An arginine on a strand of the target, a DUF5994 family protein from Nocardioides, met the starting antibody Fv in two ways, through a backbone hydrogen bond and a salt bridge. Around it lay a leucine-rich patch and several more basic residues. All structures and binding effects described here were inferred by computation, and none was observed experimentally.

Target sequence: MVTSIGPTPTTPRVALRLRMLDDAGGDRGPHGYWWPQSRDLPLELADLVDGMPPAWGNVLRAVYSPPDWDQRVRRVPVARGTIKTGCFPDDDTQRMQLLMWDHRLLSIVVIPAGSDADEAALTLSRGSGHDEARGGA

Starting Fv: VH: QVQLVQSGAEVKKPGASVKVSCKAFGYTFTDHAIHWVRQAPGQGLEWVGWINPKKGTTNYAQKFQGRVTMTRDTSISTAYMELSRLRSDDTAVYYCARFITLLDSLDIWGQGTMVTVSS VL: DIQMTQSPSSVSASVGDRVTIACRASESTDAVVNWYQQRPGKAPQLLIYAEFFLQSGVPSRFSGSGSGTDFTLTINSLQPEDFATYYCQQEYNFRLTFGGGTKLEIK

A model of the two together, with the target as the first chain:
């Protein structure tokens, strides 16, 4: 029997950690907040695309911030086929933009995968209602 | 409201240099690369290169390496393209255009600057 | 480097016709393909982006399609103002490549 120190168990994946913001920010966004589960761009982008709520539609192309991820790729396999990707400049962080098949342009704030869980959960919960009223403290 | 406005037409002799300016209006100049594209009379579009206005980094088509220099002045939202050692086949309209990274496209073009090189 | 080959180089058609313009990349790069319209004496204008989507203000008689190495621009019910030259374009290794252009002449 392998001891308690046998192969390190992989952490089971959890449900997609995404909050989309109805009507927030209009065309300029942000339209959502996303907390990926790793720095593996092909894996995590497929999770985002395949888990996108149906009301938001299908993704055609994604542009990412290179420092957020361990890979640079020009396409990512997803359940419905393949999406094409591009990247922002090398010093850009925490951004993803999505071109949707219905021509909408969506801006997603990427919460770093290694973020503190309480802070990340707070950012996800605050994204729409709390910040819309922030004219002051 | 978003527009690119280029400097006026130039007439040059072979061997001279020309510097074309491209001033941006209505958007944050440093957020988008500026591409330069030329078009000889009756011919198609030919990509010359781009500049990243934020960092000042450039990328030139192989044909123009060693003869083209792209610069910018962020304080006045202006990009420049200088082409040296001109020859008659450099006669063309030179366009600047704004690059949109999400789309890999040139969504706003300047009006063009005619450069005529005559011996 | 990637070559973009447009065909035909020119086409003559009547008002009301359907016209299809082809663009072929020398290899598949997974890059998006864009289309530009250039009217005589004017700068090019973005017409279609990412193969399929109309730029703001472009009439619905224009459409784009394609995948892999083969891309098309279609004009349904051709109008007199569609007299122009059309260029396809993509990016590869941070460099842009244009097709040779297709000149559309209205009979």
């Amino acid at each position: 029997m392998v001891t308690s120190i046998g192969p390190t168990p992989t952490t089971p994946r959890v449900a997609l950690r995404l909050r989309m913001l109805d009507d927030a920010g209009g065309d300029r966004g942000p339209h959502g907040y996303w907390w990926p589960q790793s720095r593996d761009l092909p894996l995590e982008l497929a999770d985002l695309v395949d888990g996108m709520p149906p009301a938001w539609g299908n993704v055609l192309r994604a542009v990412y911030s290179p420092p957020d991820w361990d890979q640079r790729v020009r396409r990512v396999p997803v359940a419905r086929g393949t999406i094409k990707t591009g990247c922002f400049p090398d010093d850009d962080t925490q951004r993803m933009q999505l071109l949707m098949w219905d021509h909408r342009l969506l801006s997603i704030v990427v919460i770093p995968a290694g973020s503190d869980a309480d802070e990340a959960a707070l950012t996800l919960s605050r994204g729409s209602g709390h910040d819309e009223a922030r004219g002051g403290a | 409201q978003v527009q690119l406005v280029q400097s006026g037409a130039e007439v040059k002799k072979p061997g001279a240099s020309v510097k074309v300016s491209c001033k941006a209006f209505g958007y944050t100049f440093t957020d988008h690369a500026i591409h330069w594209v030329r078009q000889a009379p009756g011919q198609g579009l030919e990509w010359v290169g781009w500049i990243n206005p934020k960092k000042g980094t450039t990328n030139y088509a192989q044909k123009f390496q060693g003869r083209v220099t792209m610069t910018r002045d962020t304080s006045i939202s202006t990009a420049y393209m200088e082409l040296s050692r001109l020859r008659s086949d450099d006669t063309a309209v030179y366009y600047c255009a704004r690059f949109i990274t999400l789309l890999d496209s040139l969504d706003i073009w300047g009006q063009g600057t005619m450069v005529t090189v005559s011996s | 480097d990637i070559q973009m080959t447009q065909s035909p180089s020119s086409v003559s058609a009547s008002v009301g016709d359907r016209v299809t313009i082809a663009c072929r990349a020398s290899e598949s790069t997974d890059a998006v393909v864009n289309w530009y319209q250039q009217r005589p004496g004017k700068a090019p204008q973005l017409l279609i982006y990412a193969e399929f989507f109309l730029q703001s203000g472009v009439p619905s008689r224009f459409s784009g399609s394609g995948s892999g190495t083969d891309f098309t621009l279609t004009i349904n019910s051709l109008q007199p103002e569609d007299f122009a030259t059309y260029y396809c374009q993509q990016e590869y290794n941070f460099r842009l490549t244009f097709g040779g252009g297709t000149k559309l002449e209205i009979k």

Residues were numbered sequentially along each chain, making that arginine target R61. Each step was compared with the baseline, the best design up to that point.

Benchmarked against the starting baseline, heavy-chain L102E ranked far lower for predicted binding. The CDR-H3 leucine had rested against target V63, Q97, L99 and L105 and made a backbone hydrogen bond to R61. The variant could not be placed reliably, probably because a carboxylate is costly to bury in so nonpolar a patch.

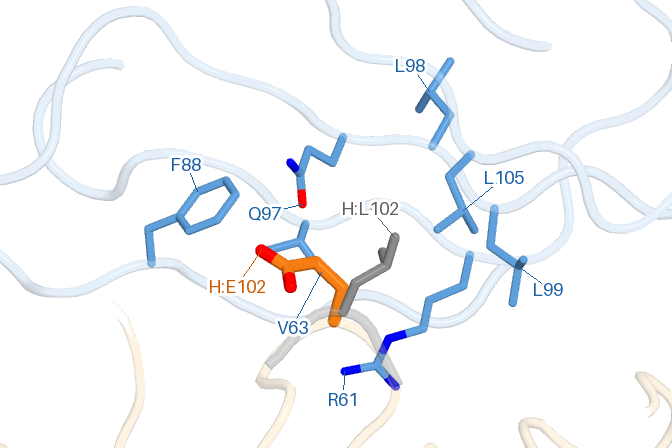
Heavy-chain L102E is laid onto the earlier pose near target R61, V63, L99 and L105, with the old side chain gray, the new one orange and target residues blue. Throughout, dashed lines are the polar contacts of just the one model drawn; only those that persist from model to model count as bonds in the text.

The second step examined light-chain E91I, which sharply diminished modelled binding. The CDR-L3 glutamate had formed a salt bridge with target R74. Isoleucine cannot pair with that charge, which may explain why no dependable complex emerged.

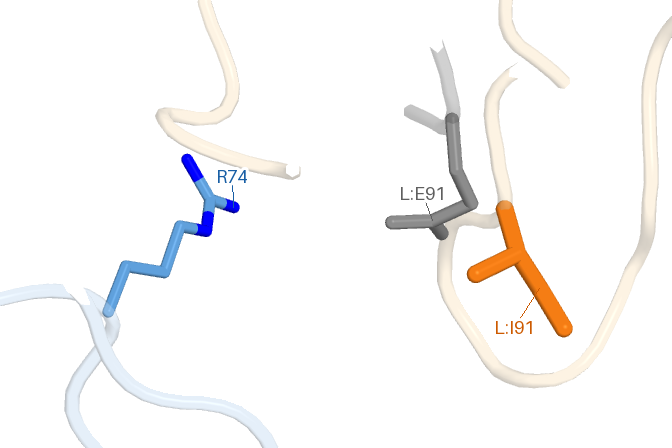
Light-chain E91I is shown beside target R74.

Heavy-chain L103E, combined with light-chain F53Q, gave a binder predicted to be much looser. The leucine had touched target L99, and the CDR-L2 phenylalanine had covered target L60, L99, W101 and H103. The variant's binding mode was uncertain. Polar groups presumably suited this surface poorly, but the two effects could not be separated.

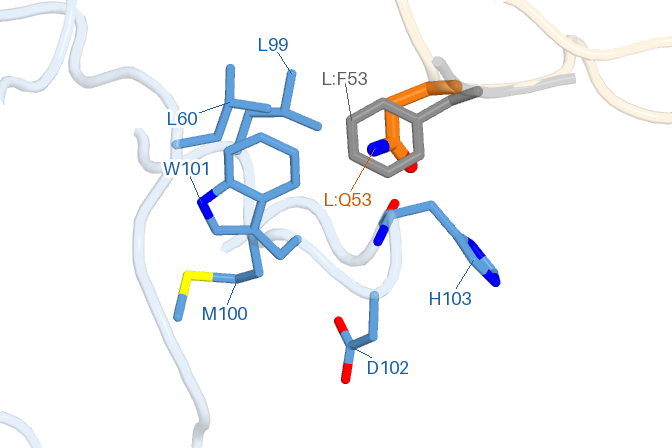
Light-chain F53Q is superimposed on the earlier pose among target L60, L99, W101 and H103.

Light-chain E51D was expected to raise affinity and entered the baseline. Both acids at this CDR-L2 position formed a salt bridge with target K84, while light-chain Y49 gained contact with target L99. The shorter side chain may have drawn the surfaces closer while preserving the charge pair.

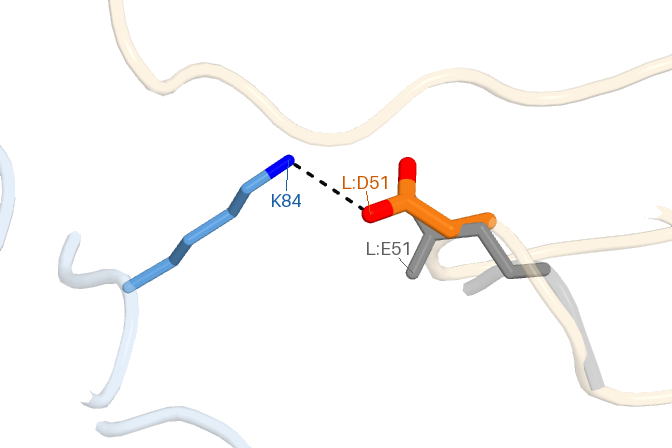
Light-chain E51D is shown beside target K84.

The next substitution was light-chain F94M, and computed binding declined. The CDR-L3 phenylalanine had lain against target C87 and P89, whereas methionine reached only P89. Heavy-chain W50 also lost contact with target P89, and heavy-chain T101 its backbone hydrogen bond to target R61, suggesting that the rigid ring helped seat neighbouring loops.

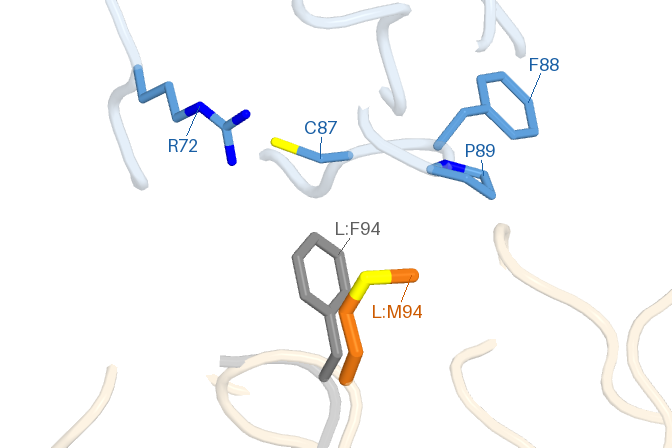
Light-chain F94M is shown with target C87, F88 and P89.

Against the baseline, heavy-chain L102Y ranked far lower for predicted binding. Leucine had fitted among target V63, Q97, L98, L99 and L105, but tyrosine yielded no trustworthy placement. Its ring was probably too bulky for the space.

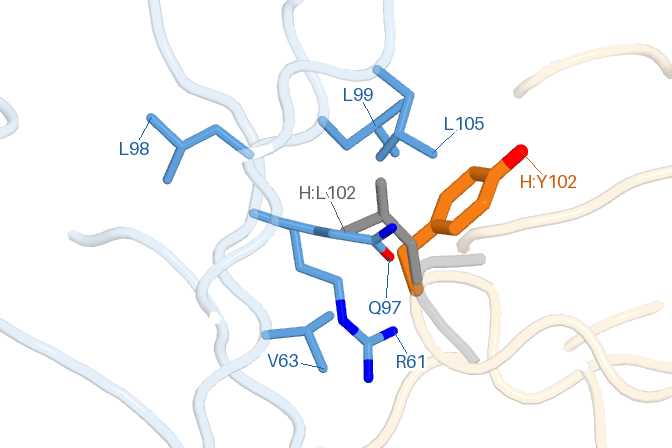
Heavy-chain L102Y is shown among target V63, Q97, L98, L99 and L105.

The seventh step examined light-chain Y49L, which greatly weakened modelled binding. This framework tyrosine had leaned on target L99, and with leucine the complex could not be modelled with confidence. The position may have needed the ring's reach or its hydroxyl.

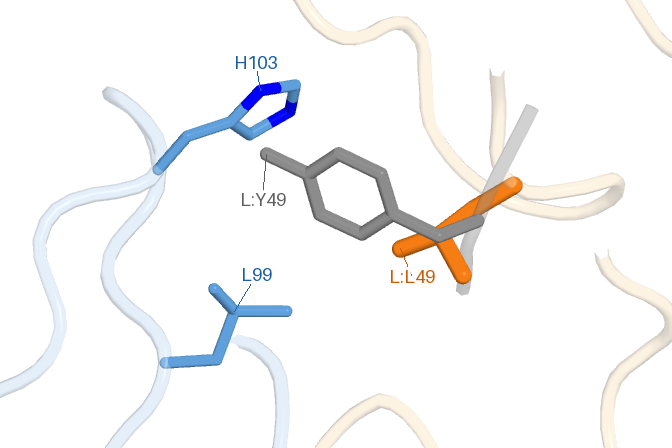
Light-chain Y49L is shown with target L99 and H103.

With light-chain F53L, the binder was predicted to be tighter, and the substitution joined E51D in the baseline. Leucine kept the contacts with target L60, L99, W101 and H103, and light-chain L54 gained a backbone hydrogen bond to target H103. A smaller side chain that remained nonpolar may have let the loop settle closer.

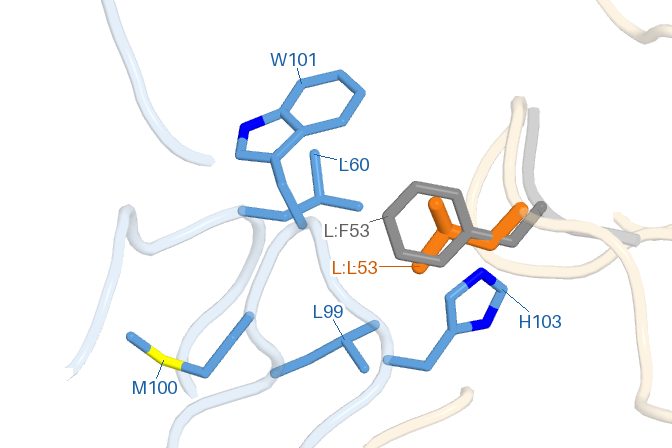
Light-chain F53L is shown among target L60, L99, W101 and H103.

Heavy-chain H32L together with light-chain A31E was expected to lower affinity severely. The histidine had made no persistent target contact, while the alanine had formed a backbone hydrogen bond to target K84. The variant had no reliable bound structure. Glutamate may have crowded that close approach despite its complementary charge, although neither substitution was tested alone.

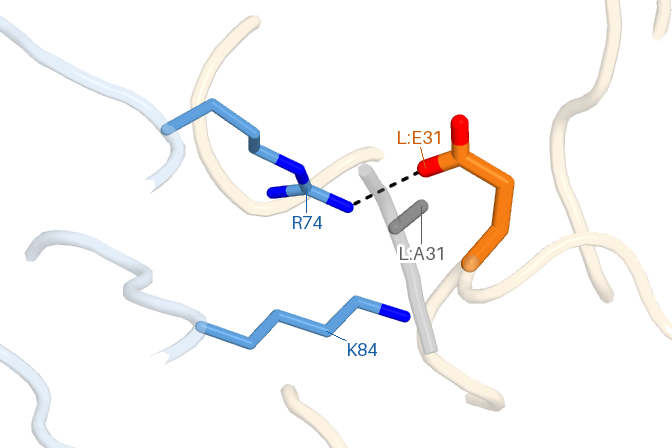
Light-chain A31E is shown with target R74 and K84.

Light-chain D30L was then introduced in CDR-L1, and computed binding fell steeply. Like aspartate, leucine lay against target R74 and R75, but it offered them no opposing charge. Backbone hydrogen bonds from heavy-chain T101 to target R61 and from light-chain T29 to target R74 disappeared, as did the contact of light-chain L53 with target W101.

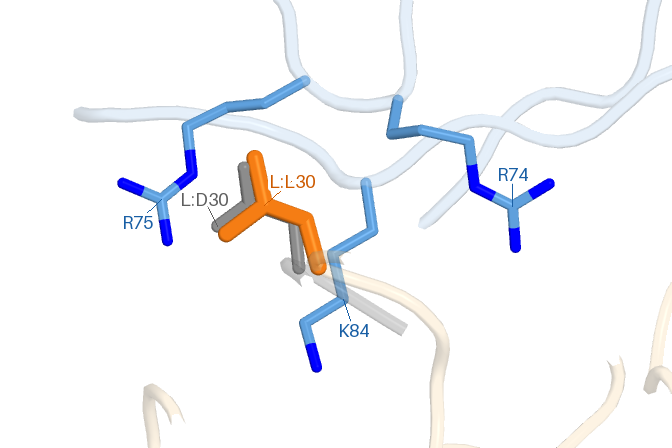
Light-chain D30L is shown with target R74, R75 and K84.

Compared with the baseline, light-chain D30W ranked lower for predicted binding. Tryptophan still touched both target arginines, although light-chain L53 again parted from target W101. An aromatic ring can interact favorably with arginine, which might have partly offset the missing charge.

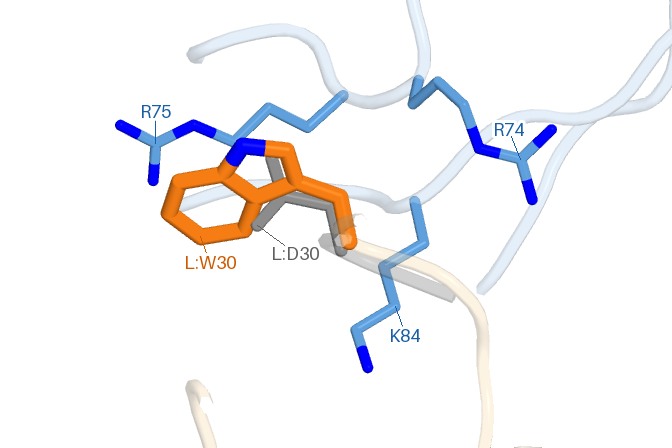
Light-chain D30W is shown with target R74, R75 and K84.

The twelfth step examined light-chain D30M, which strongly reduced modelled binding. Methionine retained target R75 but not R74. Also lost were the links from heavy-chain T101 to target R61 and from light-chain L53 and L54 to target W101 and H103. All three uncharged replacements thus pointed to an electrostatic role for aspartate, even though it formed no salt bridge in this baseline.

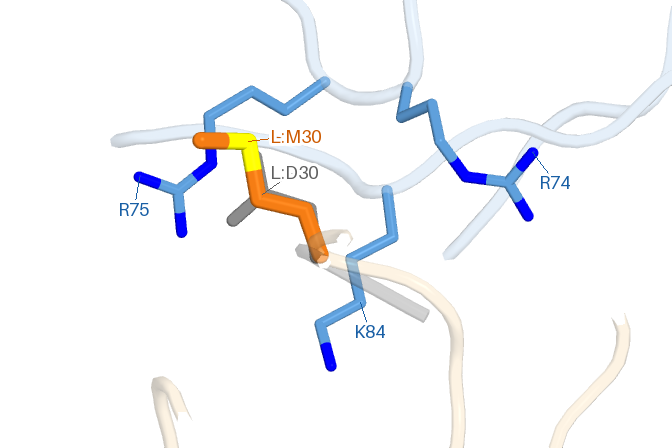
Light-chain D30M is shown with target R74, R75 and K84.

Heavy-chain N52P gave a binder predicted to be about on par with the baseline, which was retained. The CDR-H2 asparagine had only grazed target D90, and proline made no lasting contact. Light-chain L53, L54 and F94 lost their respective links to target W101, H103 and C87 without evident cost, so those losses were doubtful explanations for other outcomes.

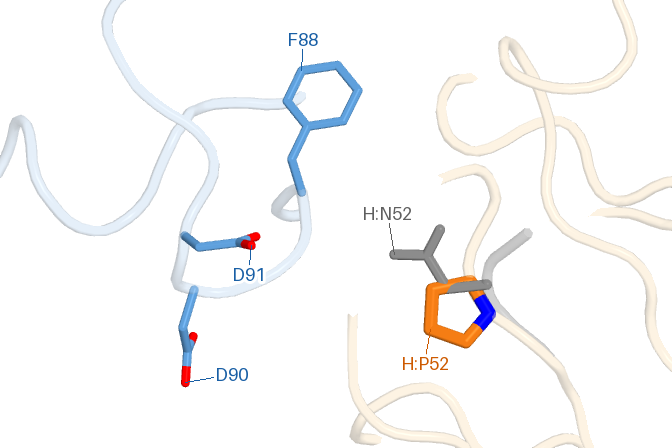
Heavy-chain N52P is shown with target F88, D90 and D91.

Heavy-chain D104Q was expected to lower affinity. Glutamine stayed against target R61 but replaced the salt bridge with a hydrogen bond, probably a weaker interaction. Heavy-chain T101 also lost its backbone bond to that arginine, and light-chain L53 and L54 their links to target W101 and H103.

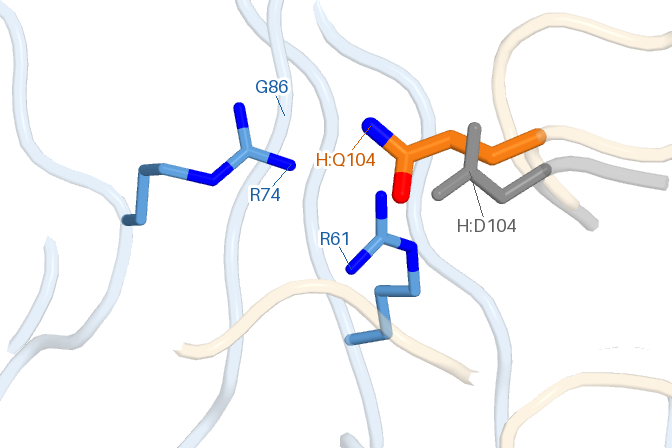
Heavy-chain D104Q is shown with target R61, R74 and G86.

Heavy-chain L102Y and light-chain F94R were made together, and the outcome was a large decline in computed binding. Tyrosine kept the backbone bond to target R61 but packed only against L105, and heavy-chain T101 and L103 lost their links to target R61 and L99. The new arginine traded contact with target C87 and P89 for a hydrogen bond to the F88 backbone and a salt bridge with D90. These polar gains apparently could not rescue a tyrosine that had already fared poorly alone.

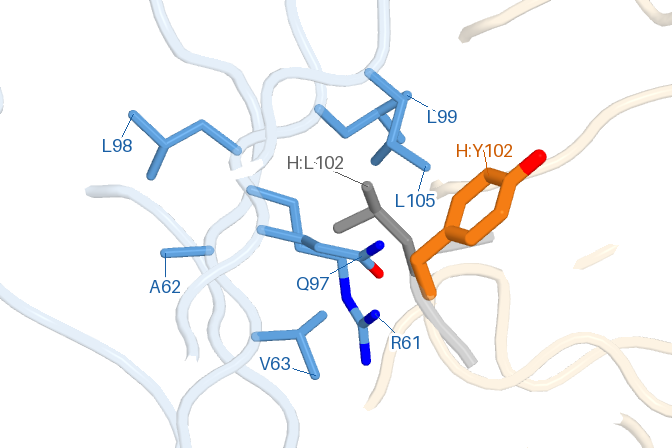
Heavy-chain L102Y is shown with target R61, V63, L99 and L105.

Benchmarked against the baseline, heavy-chain L102V with light-chain T29D ranked higher for predicted binding, and both were carried forward. Valine preserved the backbone bond to target R61 and the packing on V63, Q97, L98, L99 and L105. Aspartate kept threonine's backbone bond to target R74, while light-chain L54 lost its bond to target H103. These contacts did not explain the gain. Added negative charge near the target arginines may have helped, but neither substitution was isolated.

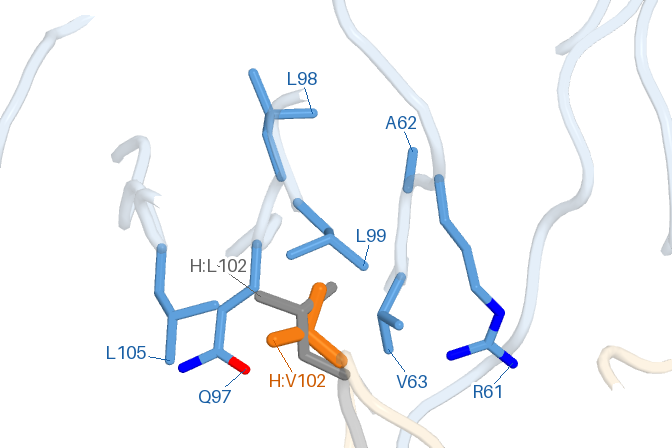
Heavy-chain L102V is shown among target R61, V63, Q97, L99 and L105.

The best design overall carried heavy-chain L102V and light-chain T29D/E51D/F53L. It ranked far above the start for predicted binding, with a confidently modelled interface.

Final Fv: VH: QVQLVQSGAEVKKPGASVKVSCKAFGYTFTDHAIHWVRQAPGQGLEWVGWINPKKGTTNYAQKFQGRVTMTRDTSISTAYMELSRLRSDDTAVYYCARFITVLDSLDIWGQGTMVTVSS VL: DIQMTQSPSSVSASVGDRVTIACRASESDDAVVNWYQQRPGKAPQLLIYADFLLQSGVPSRFSGSGSGTDFTLTINSLQPEDFATYYCQQEYNFRLTFGGGTKLEIK

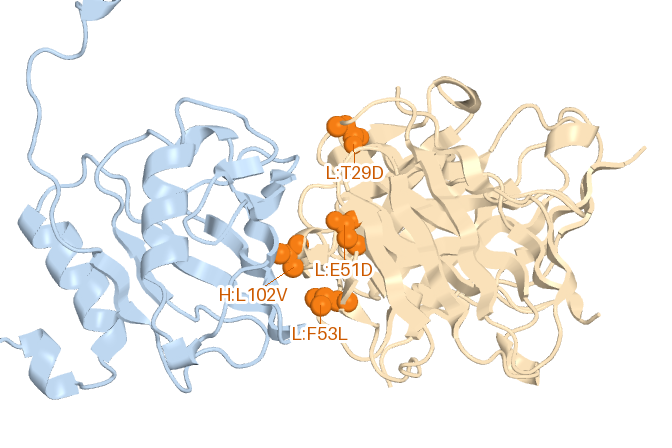
The final complex is shown with the target pale blue, the binder pale orange and side chains that differ from the start as orange spheres.

Overall, the predictions favored compact nonpolar side chains on the target's hydrophobic surface: valine or leucine at heavy-chain 102, against target V63, L99 and L105, and leucine at light-chain 53, against target L60, L99 and W101. Heavy-chain L103 also covered target L99. Aromatic rings were preferred at light-chain 49 and 94, facing target L99 and P89 respectively.

For the target's basic residues, the predictions favored acids: heavy-chain D104 for target R61, and light-chain E91, D30 and D51 for target R74, R75 and K84, with aspartate preferred to glutamate opposite K84. They argued against neutralizing the acids that faced arginines, placing charge or a bulky ring at heavy-chain 102 and, less certainly, enlarging light-chain A31 or putting polar groups at heavy-chain 103 or light-chain 53.